# Substitutions in an antibody Fv against a bacterial peptidase A2 domain

A histidine, whose ring can both pack and hydrogen-bond, stood out on a helix at this site, with strands and lysine-bearing loops nearby. The target was a bacterial Peptidase A2 domain-containing protein. Nothing was assayed: all structures and effects on binding were model predictions.

Target sequence: MNLYIDKKNHPHIKLTVFLSSKPLIVDCYVDTGFSGGISLPADLHSHFKQDAYTIQDFEIGDGSTFSSDVYKIKVQYGQTSKYLTLIFTPSPDILVGIEFLTGFKFTLDLKNFKIQLE

Starting Fv: VH: EVQLVESGGGLVQPGGSLKLSCAASGFTFSDSAMNWVRQAPGKGLEWVARIFFAAFAYDTYYADSVKDRFTISRDDSKNTAYLQMNNLKTEDTAVYYCARLVMRRGWKFDYWGQGTLVTVSS VL: QTVVTQEPSLTVSPGGTVTLTCGSSTGAVTTRNEINWVQQKPGQAPRGLIGSTSTRLSGTPARFSGSLLGGKAALTLSGVQPEDEAEYYCLLTYIDDAVFGGGTKLTVL

Computed backbone of the complex, before any changes:
Amino acid sequence: MNLYIDKKNHPHIKLTVFLSSKPLIVDCYVDTGFSGGISLPADLHSHFKQDAYTIQDFEIGDGSTFSSDVYKIKVQYGQTSKYLTLIFTPSPDILVGIEFLTGFKFTLDLKNFKIQLE
Amino acid sequence: EVQLVESGGGLVQPGGSLKLSCAASGFTFSDSAMNWVRQAPGKGLEWVARIFFAAFAYDTYYADSVKDRFTISRDDSKNTAYLQMNNLKTEDTAVYYCARLVMRRGWKFDYWGQGTLVTVSS
Amino acid sequence: QTVVTQEPSLTVSPGGTVTLTCGSSTGAVTTRNEINWVQQKPGQAPRGLIGSTSTRLSGTPARFSGSLLGGKAALTLSGVQPEDEAEYYCLLTYIDDAVFGGGTKLTVL
């Protein structure tokens, strides 16, 4: 399933990301508190060949901020492709943020445990 | 202590099938990518397949020589990786090793099993 | 398809220094290839030796060092011991693939 709610009631989406010419599917936490596009573990950084195009400050859910090099990455969900800002972090978590969700109707129904992205 | 133990090898005729197992212990199996690597008699090492873990949707990749014939899988509840080998050919005769890939602080193939022999012969 | 090239064999005296190299048909080897070195002694399973270009893996003696040299990966053994006689494979890693070199047979005389 490409879109689901986990055991802790967090929304997840599986996206295809293009770190190279071949696709990699990643299981992302949908984090509406993340202002960027996608966050990947630094473990993948060496296989990403592009140079950073800027540096930005990011705020995360606990209110803390950090500076990070910013890249662009193509992602795909179903028939939709987007270019997102990408950062690498020391966290093993994979996040997708507001930049990705913009242009979709995202519905998280925790009463009926339903999730939709239209 | 990290251990990887392969099993399921044996003698099989061309066109036959075998399923290999790699039982893991001594580490958090669900956080590691697992690989199969083979070595034909008197030859070098050849990478065969990789399976990632949950964060990467259990993505699988294969060497061209085995694509569409071999299927890598895992069962995190049993700490075991598998290699289903179908339509076996004589050139598949090899010792099959499983190897752990950890990616934190760089990609490292740090632990290897002792191998299981697969012989494909008429 | 990528071809990874290593010296087929090298000889070194005990206590000597030797450097094994690993080249790629697709261009210069860099840290982005996440080079691994694997040791295999006669009749034994492979053992991880070096990961991520230069990181010594658990149990790897300090006499082994990994580096990049002239567009190739390099494994340098300083103060070689008789037990270092083995075959050494380099491995270039990719998201969707991994490619071994042909291996270097190191003889310690």
């Amino acid at each position: 399933m490409n879109l689901y709610i986990d055991k802790k009631n967090h929304p997840h989406i599986k996206l295809t990301v293009f770190l190279s010419s071949k696709p990699l599917i990643v299981d992302c936490y949908v984090d509406t508190g993340f202002s960027g596009g996608i966050s990947l573990p630094a473990d993948l950084h060496s296989h990403f060949k592009q140079d950073a195009y800027t540096i930005q400050d990011f705020e995360i859910g606990d209110g803390s901020t950090f500076s990070s090099d910013v890249y662009k990455i193509k992602v795909q969900y179903g028939q939709t492709s987007k270019y997102l800002t990408l950062i690498f972090t020391p966290s093993p978590d994979i996040l997708v943020g507001i930049e990705f969700l913009t242009g979709f109707k995202f519905t998280l129904d925790l009463k009926n445990f339903k999730i939709q992205l239209e | 202590e990290v251990q990887l133990v392969e099993s399921g090898g044996g003698l099989v005729q061309p066109g036959g099938s075998l399923k290999l197992s790699c039982a893991a212990s001594g580490f958090t199996f669900s956080d590691s990518a697992m690989n199969w690597v083979r070595q034909a008699p008197g030859k070098g090492l050849e990478w065969v397949a990789r399976i990632f873990f949950a964060a990467f949707a259990y993505d699988t990749y294969y060497a061209d020589s085995v694509k569409d014939r071999f299927t890598i899988s895992r069962d995190d509840s049993k700490n075991t990786a598998y290699l289903q080998m179908n339509n076996l050919k004589t050139e598949d005769t090899a010792v099959y090793y499983c190897a752990r890939l950890v990616m934190r602080r760089g990609w490292k193939f740090d632990y290897w099993g002792q191998g299981t022999l697969v012989t494909v012969s008429s | 398809q990528t071809v990874v090239t290593q010296e087929p064999s090298l000889t070194v005296s005990p206590g000597g220094t030797v450097t094994l190299t690993c080249g790629s048909s697709t261009g210069a080897v860099t840290t982005r290839n996440e080079i691994n070195w694997v040791q295999q002694k006669p009749g034994q399973a492979p053992r991880g030796l070096i990961g991520s270009t230069s990181t010594r893996l658990s149990g790897t003696p300090a006499r082994f060092s990994g580096s990049l040299l002239g567009g190739k990966a390099a494994l340098t053994l300083s103060g070689v011991q008789p037990e270092d006689e083995a075959e050494y494979y380099c491995l270039l890693t990719y998201i969707d693939d991994a490619v071994f070199g042909g291996g270097t047979k190191l003889t310690v005389l």

Binder residues are labelled VH or VL and numbered sequentially along each chain.

## VL I95→Y

The starting Fv could not be placed reliably on the target, so VL I95 in CDR-L3 had no assignable contacts. Tyrosine there was predicted to reduce affinity. This mutant also lacked a reliable pose, leaving the result unexplained, and the start was retained.

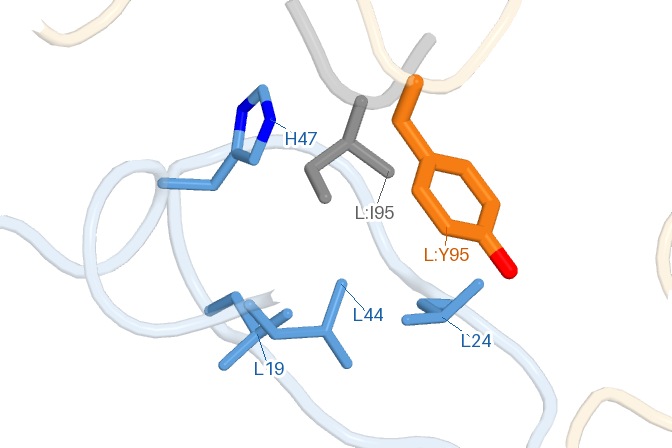
VL I95→Y with target L19, L24, L44 and H47, showing the old side chain in gray, the new in orange and the target in blue. Here and below, any dashes link polar atoms that lie close in one sampled model; the text goes by what most predictions agree on, which may be fewer bonds.

## VL Y94→E

Neighbouring VL Y94 likewise had no assignable partner. Grafting in glutamate greatly improved the modelled grip. The Fv now adopted a defined pose, with VL E94 salt-bridged to target K49, so charge pairing may have helped it settle. The substitution was carried forward.

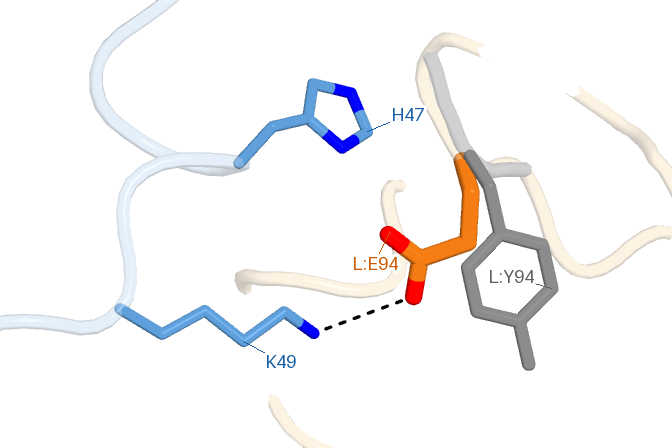
VL Y94→E with target H47 and K49.

## VH W107→V / VL T93→E

VH W107 in CDR-H3 hydrogen-bonded to the target's D43 backbone and lay against H47, which VL T93 in CDR-L3 only grazed. With both replaced, the best design so far remained the better predicted binder by a wide margin. No dependable pose emerged. Losing the indole was a plausible cause, but the added charge could also have contributed.

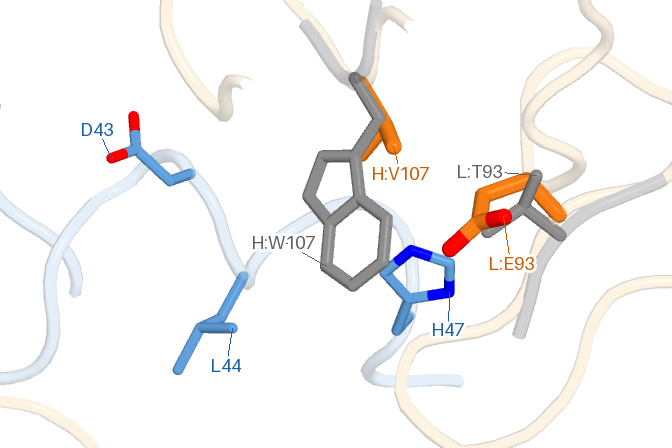
VH W107→V / VL T93→E overlaid on the earlier pose, with target D43, L44 and H47.

## VH R105→K / VL E34→L

VH R105 in CDR-H3 brushed target D43, while VL E34 in CDR-L1 hydrogen-bonded to target S46 and rested against S46 and H47. This mutant was computed to bind far more weakly and could not be placed reliably. Leucine's side chain cannot hydrogen-bond, making it the likelier culprit, though neither substitution was tested alone.

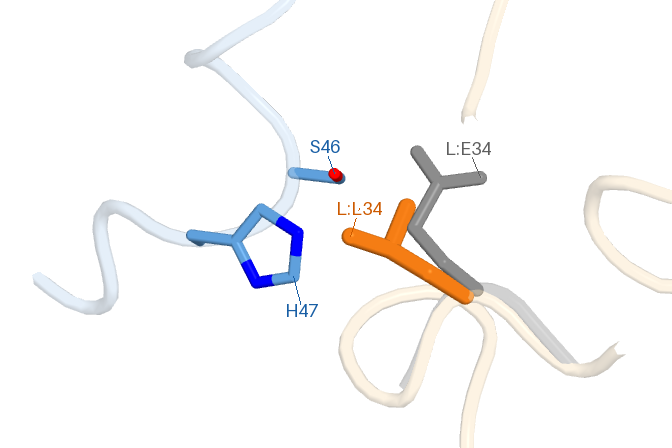
VL E34→L overlaid on the earlier pose, with target S46 and H47.

## VH F52→Y / VH A54→K

In CDR-H2, VH F52 had no consistent target contact and VH A54 scarcely reached target D27. The pair was predicted to enhance affinity and was kept.

VH K54 formed a salt bridge with target D27 and a hydrogen bond to Y4, while VH Y52 still had no steady partner. The long, charged lysine probably suited these strand residues, although its effect was not isolated. The gain came despite VH F56 losing target I94 and VL E94 losing its bridge to target K49.

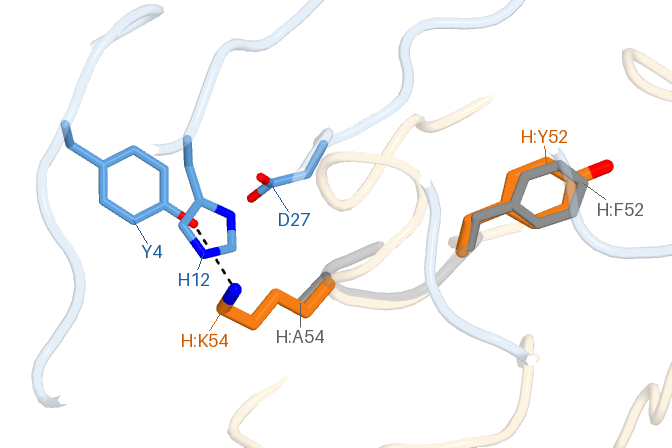
VH F52→Y / VH A54→K with target Y4, H12 and D27.

## VL E34→Y

VL E34 still touched and hydrogen-bonded to target S46. Introducing tyrosine sharply loosened the predicted grip and left no trustworthy pose. Tyrosine can hydrogen-bond too, so glutamate's size or charge probably mattered beside the helix. Glutamate stayed.

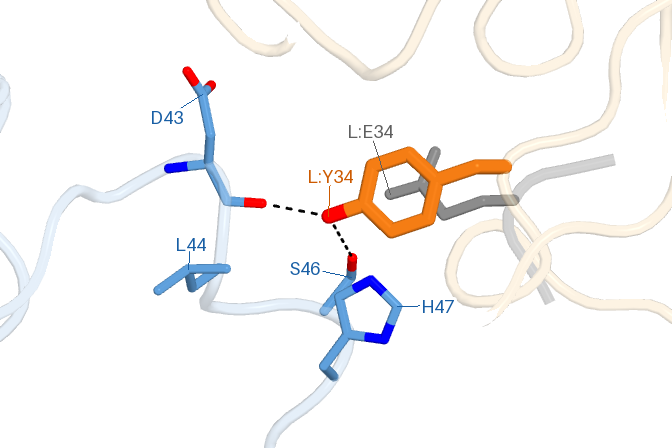
VL E34→Y with target D43, L44, S46 and H47.

## VH D59→G

VH D59 in CDR-H2 lay against target L24 and I25 and hydrogen-bonded to the I25 backbone. With glycine there, the best design so far was outperformed in the prediction, and this mutant replaced it.

VH G59 made no lasting contact. VH A57 gained packing against target K14, while VH Y61 lost its bond to the target's P23 backbone and VL D96 left target K22. These contacts did not readily explain the gain. Removing a charge beside hydrophobic residues, or letting the loop relax, may have helped.

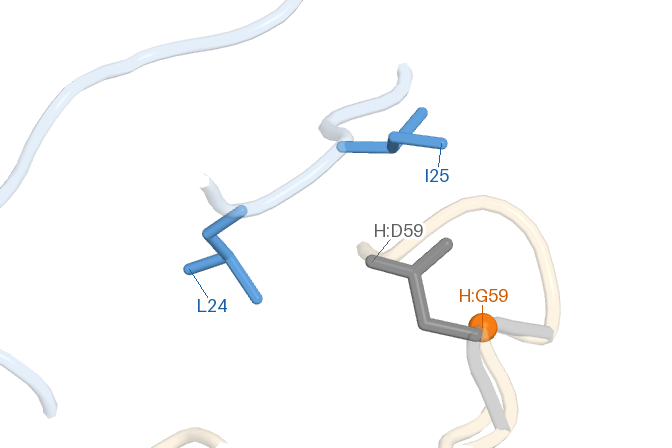
VH D59→G with target L24 and I25.

## VH F56→D

VH F56 in CDR-H2 nestled against target L24, V26 and L44. The aspartate mutant was computed to bind far more weakly and had no reliable pose. A small, charged group was presumably a poor match for this hydrophobic patch.

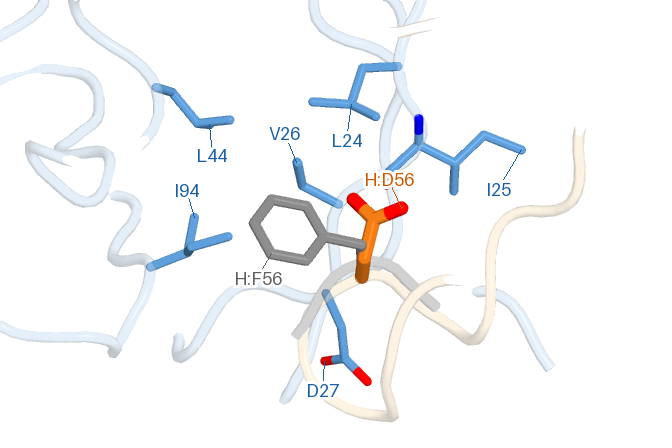
VH F56→D overlaid on the earlier pose, with target L24, V26, L44 and neighbours.

## VH W107→M

VH W107 held both the target's D43 backbone and H47. Methionine was predicted to reduce affinity greatly. It still met H47 but lacked the hydrogen bond, and VH M103 lost its packing against target D43. A new backbone bond from VH R105 to D43 apparently could not make up for the indole.

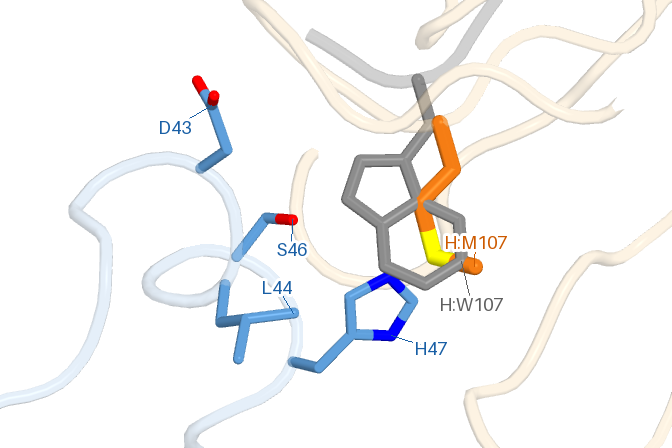
VH W107→M with target D43, L44, S46 and H47.

## VL E94→Y

By now VL E94 was salt-bridged to target K22. Restoring tyrosine left the modelled grip about unchanged, and glutamate was retained. VL Y94 only skimmed target H47. Glutamate's earlier advantage thus seemed to depend on context, perhaps fading once the altered CDR-H2 helped hold the pose.

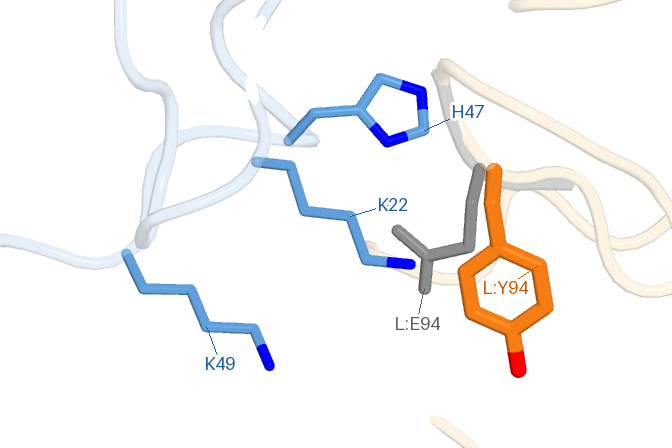
VL E94→Y with target K22, H47 and K49.

## VH K54→I / VH A57→I

VH K54 bonded to target Y4 and D27, and VH A57 sat against target K14 and I25. Against the double isoleucine mutant, the best design so far remained much the better predicted binder.

VH I54 hardly reached D27, while VH I57 spread across target K14, I25, V26 and D27. The extra packing probably failed to repay the lost polar bonds, though crowding at VH 57 was also possible.

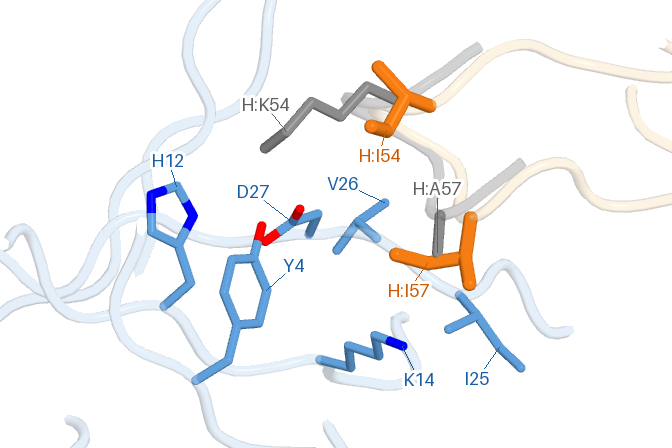
VH K54→I / VH A57→I with target Y4, K14, I25, V26 and D27.

## VH A55→L / VL I95→R

VH A55 in CDR-H2 shared a backbone-to-backbone hydrogen bond with target D27, and VL I95 touched target L19, K22 and H47. This mutant was computed to bind far more weakly, with no settled pose. Leucine may have disturbed the backbone pairing, or arginine may have been repelled by target K22; the two could not be separated.

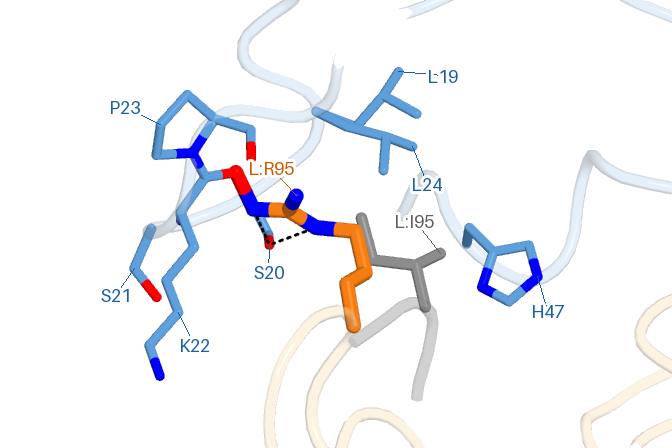
VL I95→R with target L19, S20, K22, L24 and H47.

## VL R32→L / VL E34→Y

VL R32 in CDR-L1 lay along target S46 and K49 and hydrogen-bonded to the F48 backbone, while VL E34 engaged target S46. Grafting in both substitutions greatly loosened the predicted grip, and the pose became uncertain. VL E34→Y had done as much alone, so this said little about the leucine.

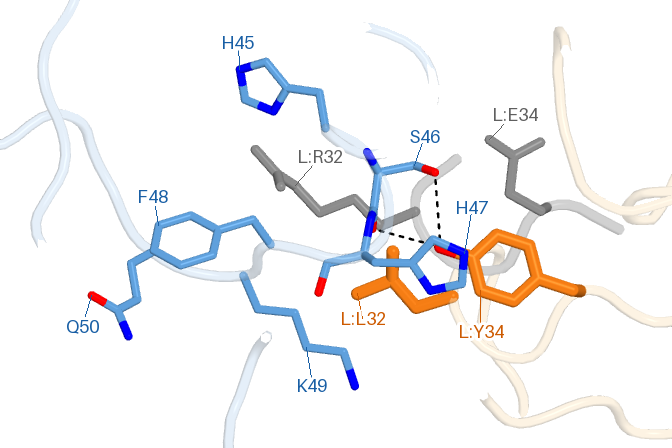
VL R32→L / VL E34→Y with target S46, H47, F48 and K49.

## VH W107→L

VH W107, still spanning the target's D43 backbone and H47, was exchanged for leucine. Predicted affinity fell steeply. Like methionine, leucine kept contact with H47 but lost the hydrogen bond, suggesting that hydrophobicity alone was insufficient here.

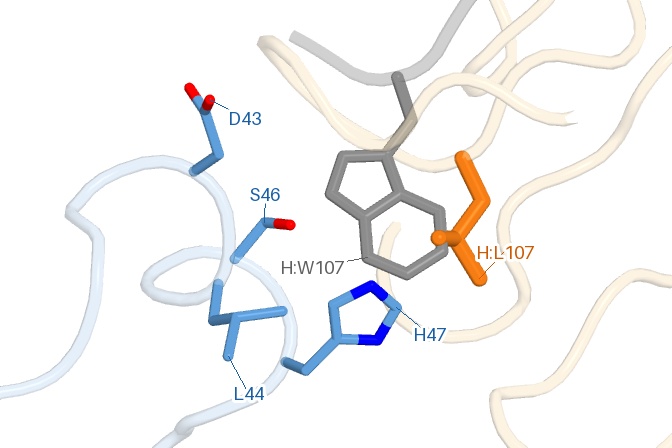
VH W107→L with target D43, L44, S46 and H47.

## VH F56→V / VH R104→N

VH F56 covered target L24, V26 and L44, whereas VH R104 in CDR-H3 just grazed target D43. With both substituted, the best design so far stayed far ahead as a predicted binder.

VH V56 reached only L24, and VH A57 lost target K14, although VH N104, R105 and G106 all gained backbone hydrogen bonds to D43. Underfilling the hydrophobic patch seemed the likelier cause, but valine was not tested alone.

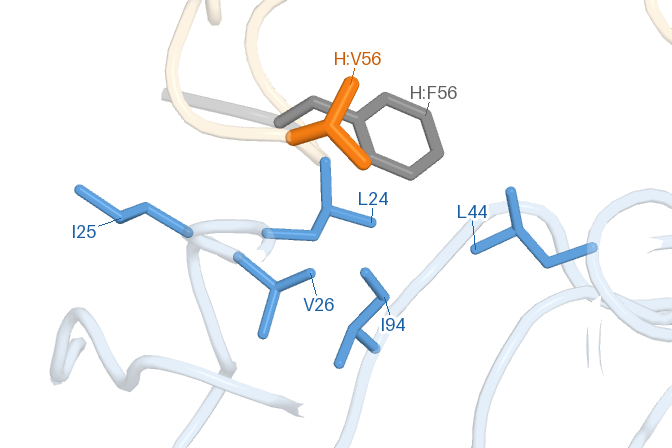
VH F56→V with target L24, I25, V26, L44 and I94.

## VL R32→G / VL I95→Y

VL R32 contacted target S46, F48 and K49, and VL I95 rested against target L19, K22 and H47. This mutant was computed to bind far more strongly than the best design so far and was kept.

The VL G32 backbone hydrogen-bonded to target H47. VL Y95 packed against target L19, S20, K22, L24 and H47, hydrogen-bonding to S20 and to the S20 and K22 backbones. VH W107 also reached target L44, and VH Y61 bonded to the target's I25 backbone. Tyrosine's ring and hydroxyl plausibly suited this partly hydrophobic, partly polar loop. It had fared worse in the starting Fv, however, so any benefit probably depended on VL G32 or the intervening substitutions.

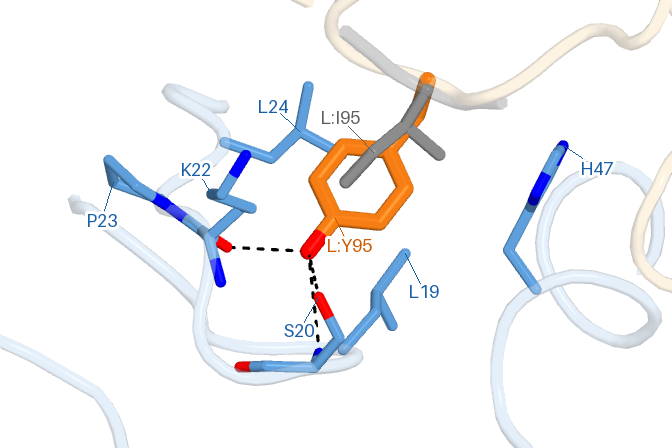
VL I95→Y with target L19, S20, K22, L24 and H47.

## What this target wants from a binder

That last mutant was the best overall, predicted to bind far better than the start. It carried VH F52→Y / VH A54→K / VH D59→G / VL R32→G / VL Y94→E / VL I95→Y.

Final Fv: VH: EVQLVESGGGLVQPGGSLKLSCAASGFTFSDSAMNWVRQAPGKGLEWVARIYFKAFAYGTYYADSVKDRFTISRDDSKNTAYLQMNNLKTEDTAVYYCARLVMRRGWKFDYWGQGTLVTVSS VL: QTVVTQEPSLTVSPGGTVTLTCGSSTGAVTTGNEINWVQQKPGQAPRGLIGSTSTRLSGTPARFSGSLLGGKAALTLSGVQPEDEAEYYCLLTEYDDAVFGGGTKLTVL

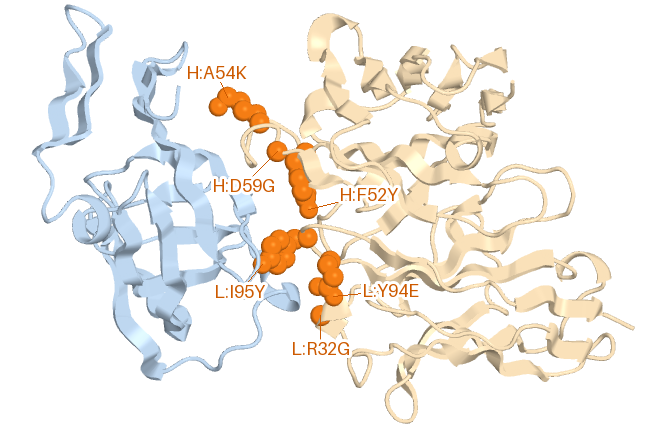
The final complex, with the target pale blue, the binder pale orange and side chains that differ from the start as orange spheres.

At the target's helix, the predictions favored tryptophan at VH 107 against D43, L44 and H47, and glutamate at VL 34 beside S46. Along the strands, they favored phenylalanine at VH 56 over target L24 and V26, lysine at VH 54 for target Y4 and D27, and glycine at VH 59. The best design also kept small alanines at VH 55 and 57, whose replacements were tested only in pairs. At the target's L19–K22 loop, tyrosine at VL 95 was favored when accompanied by glycine at VL 32, while VL 94 accepted glutamate or tyrosine in a later background.

The predictions argued against aliphatic residues at VH 107, tyrosine and probably leucine at VL 34, and small or acidic residues at VH 56. They also disfavored trading the polar bonds at target D27 for more hydrophobic bulk.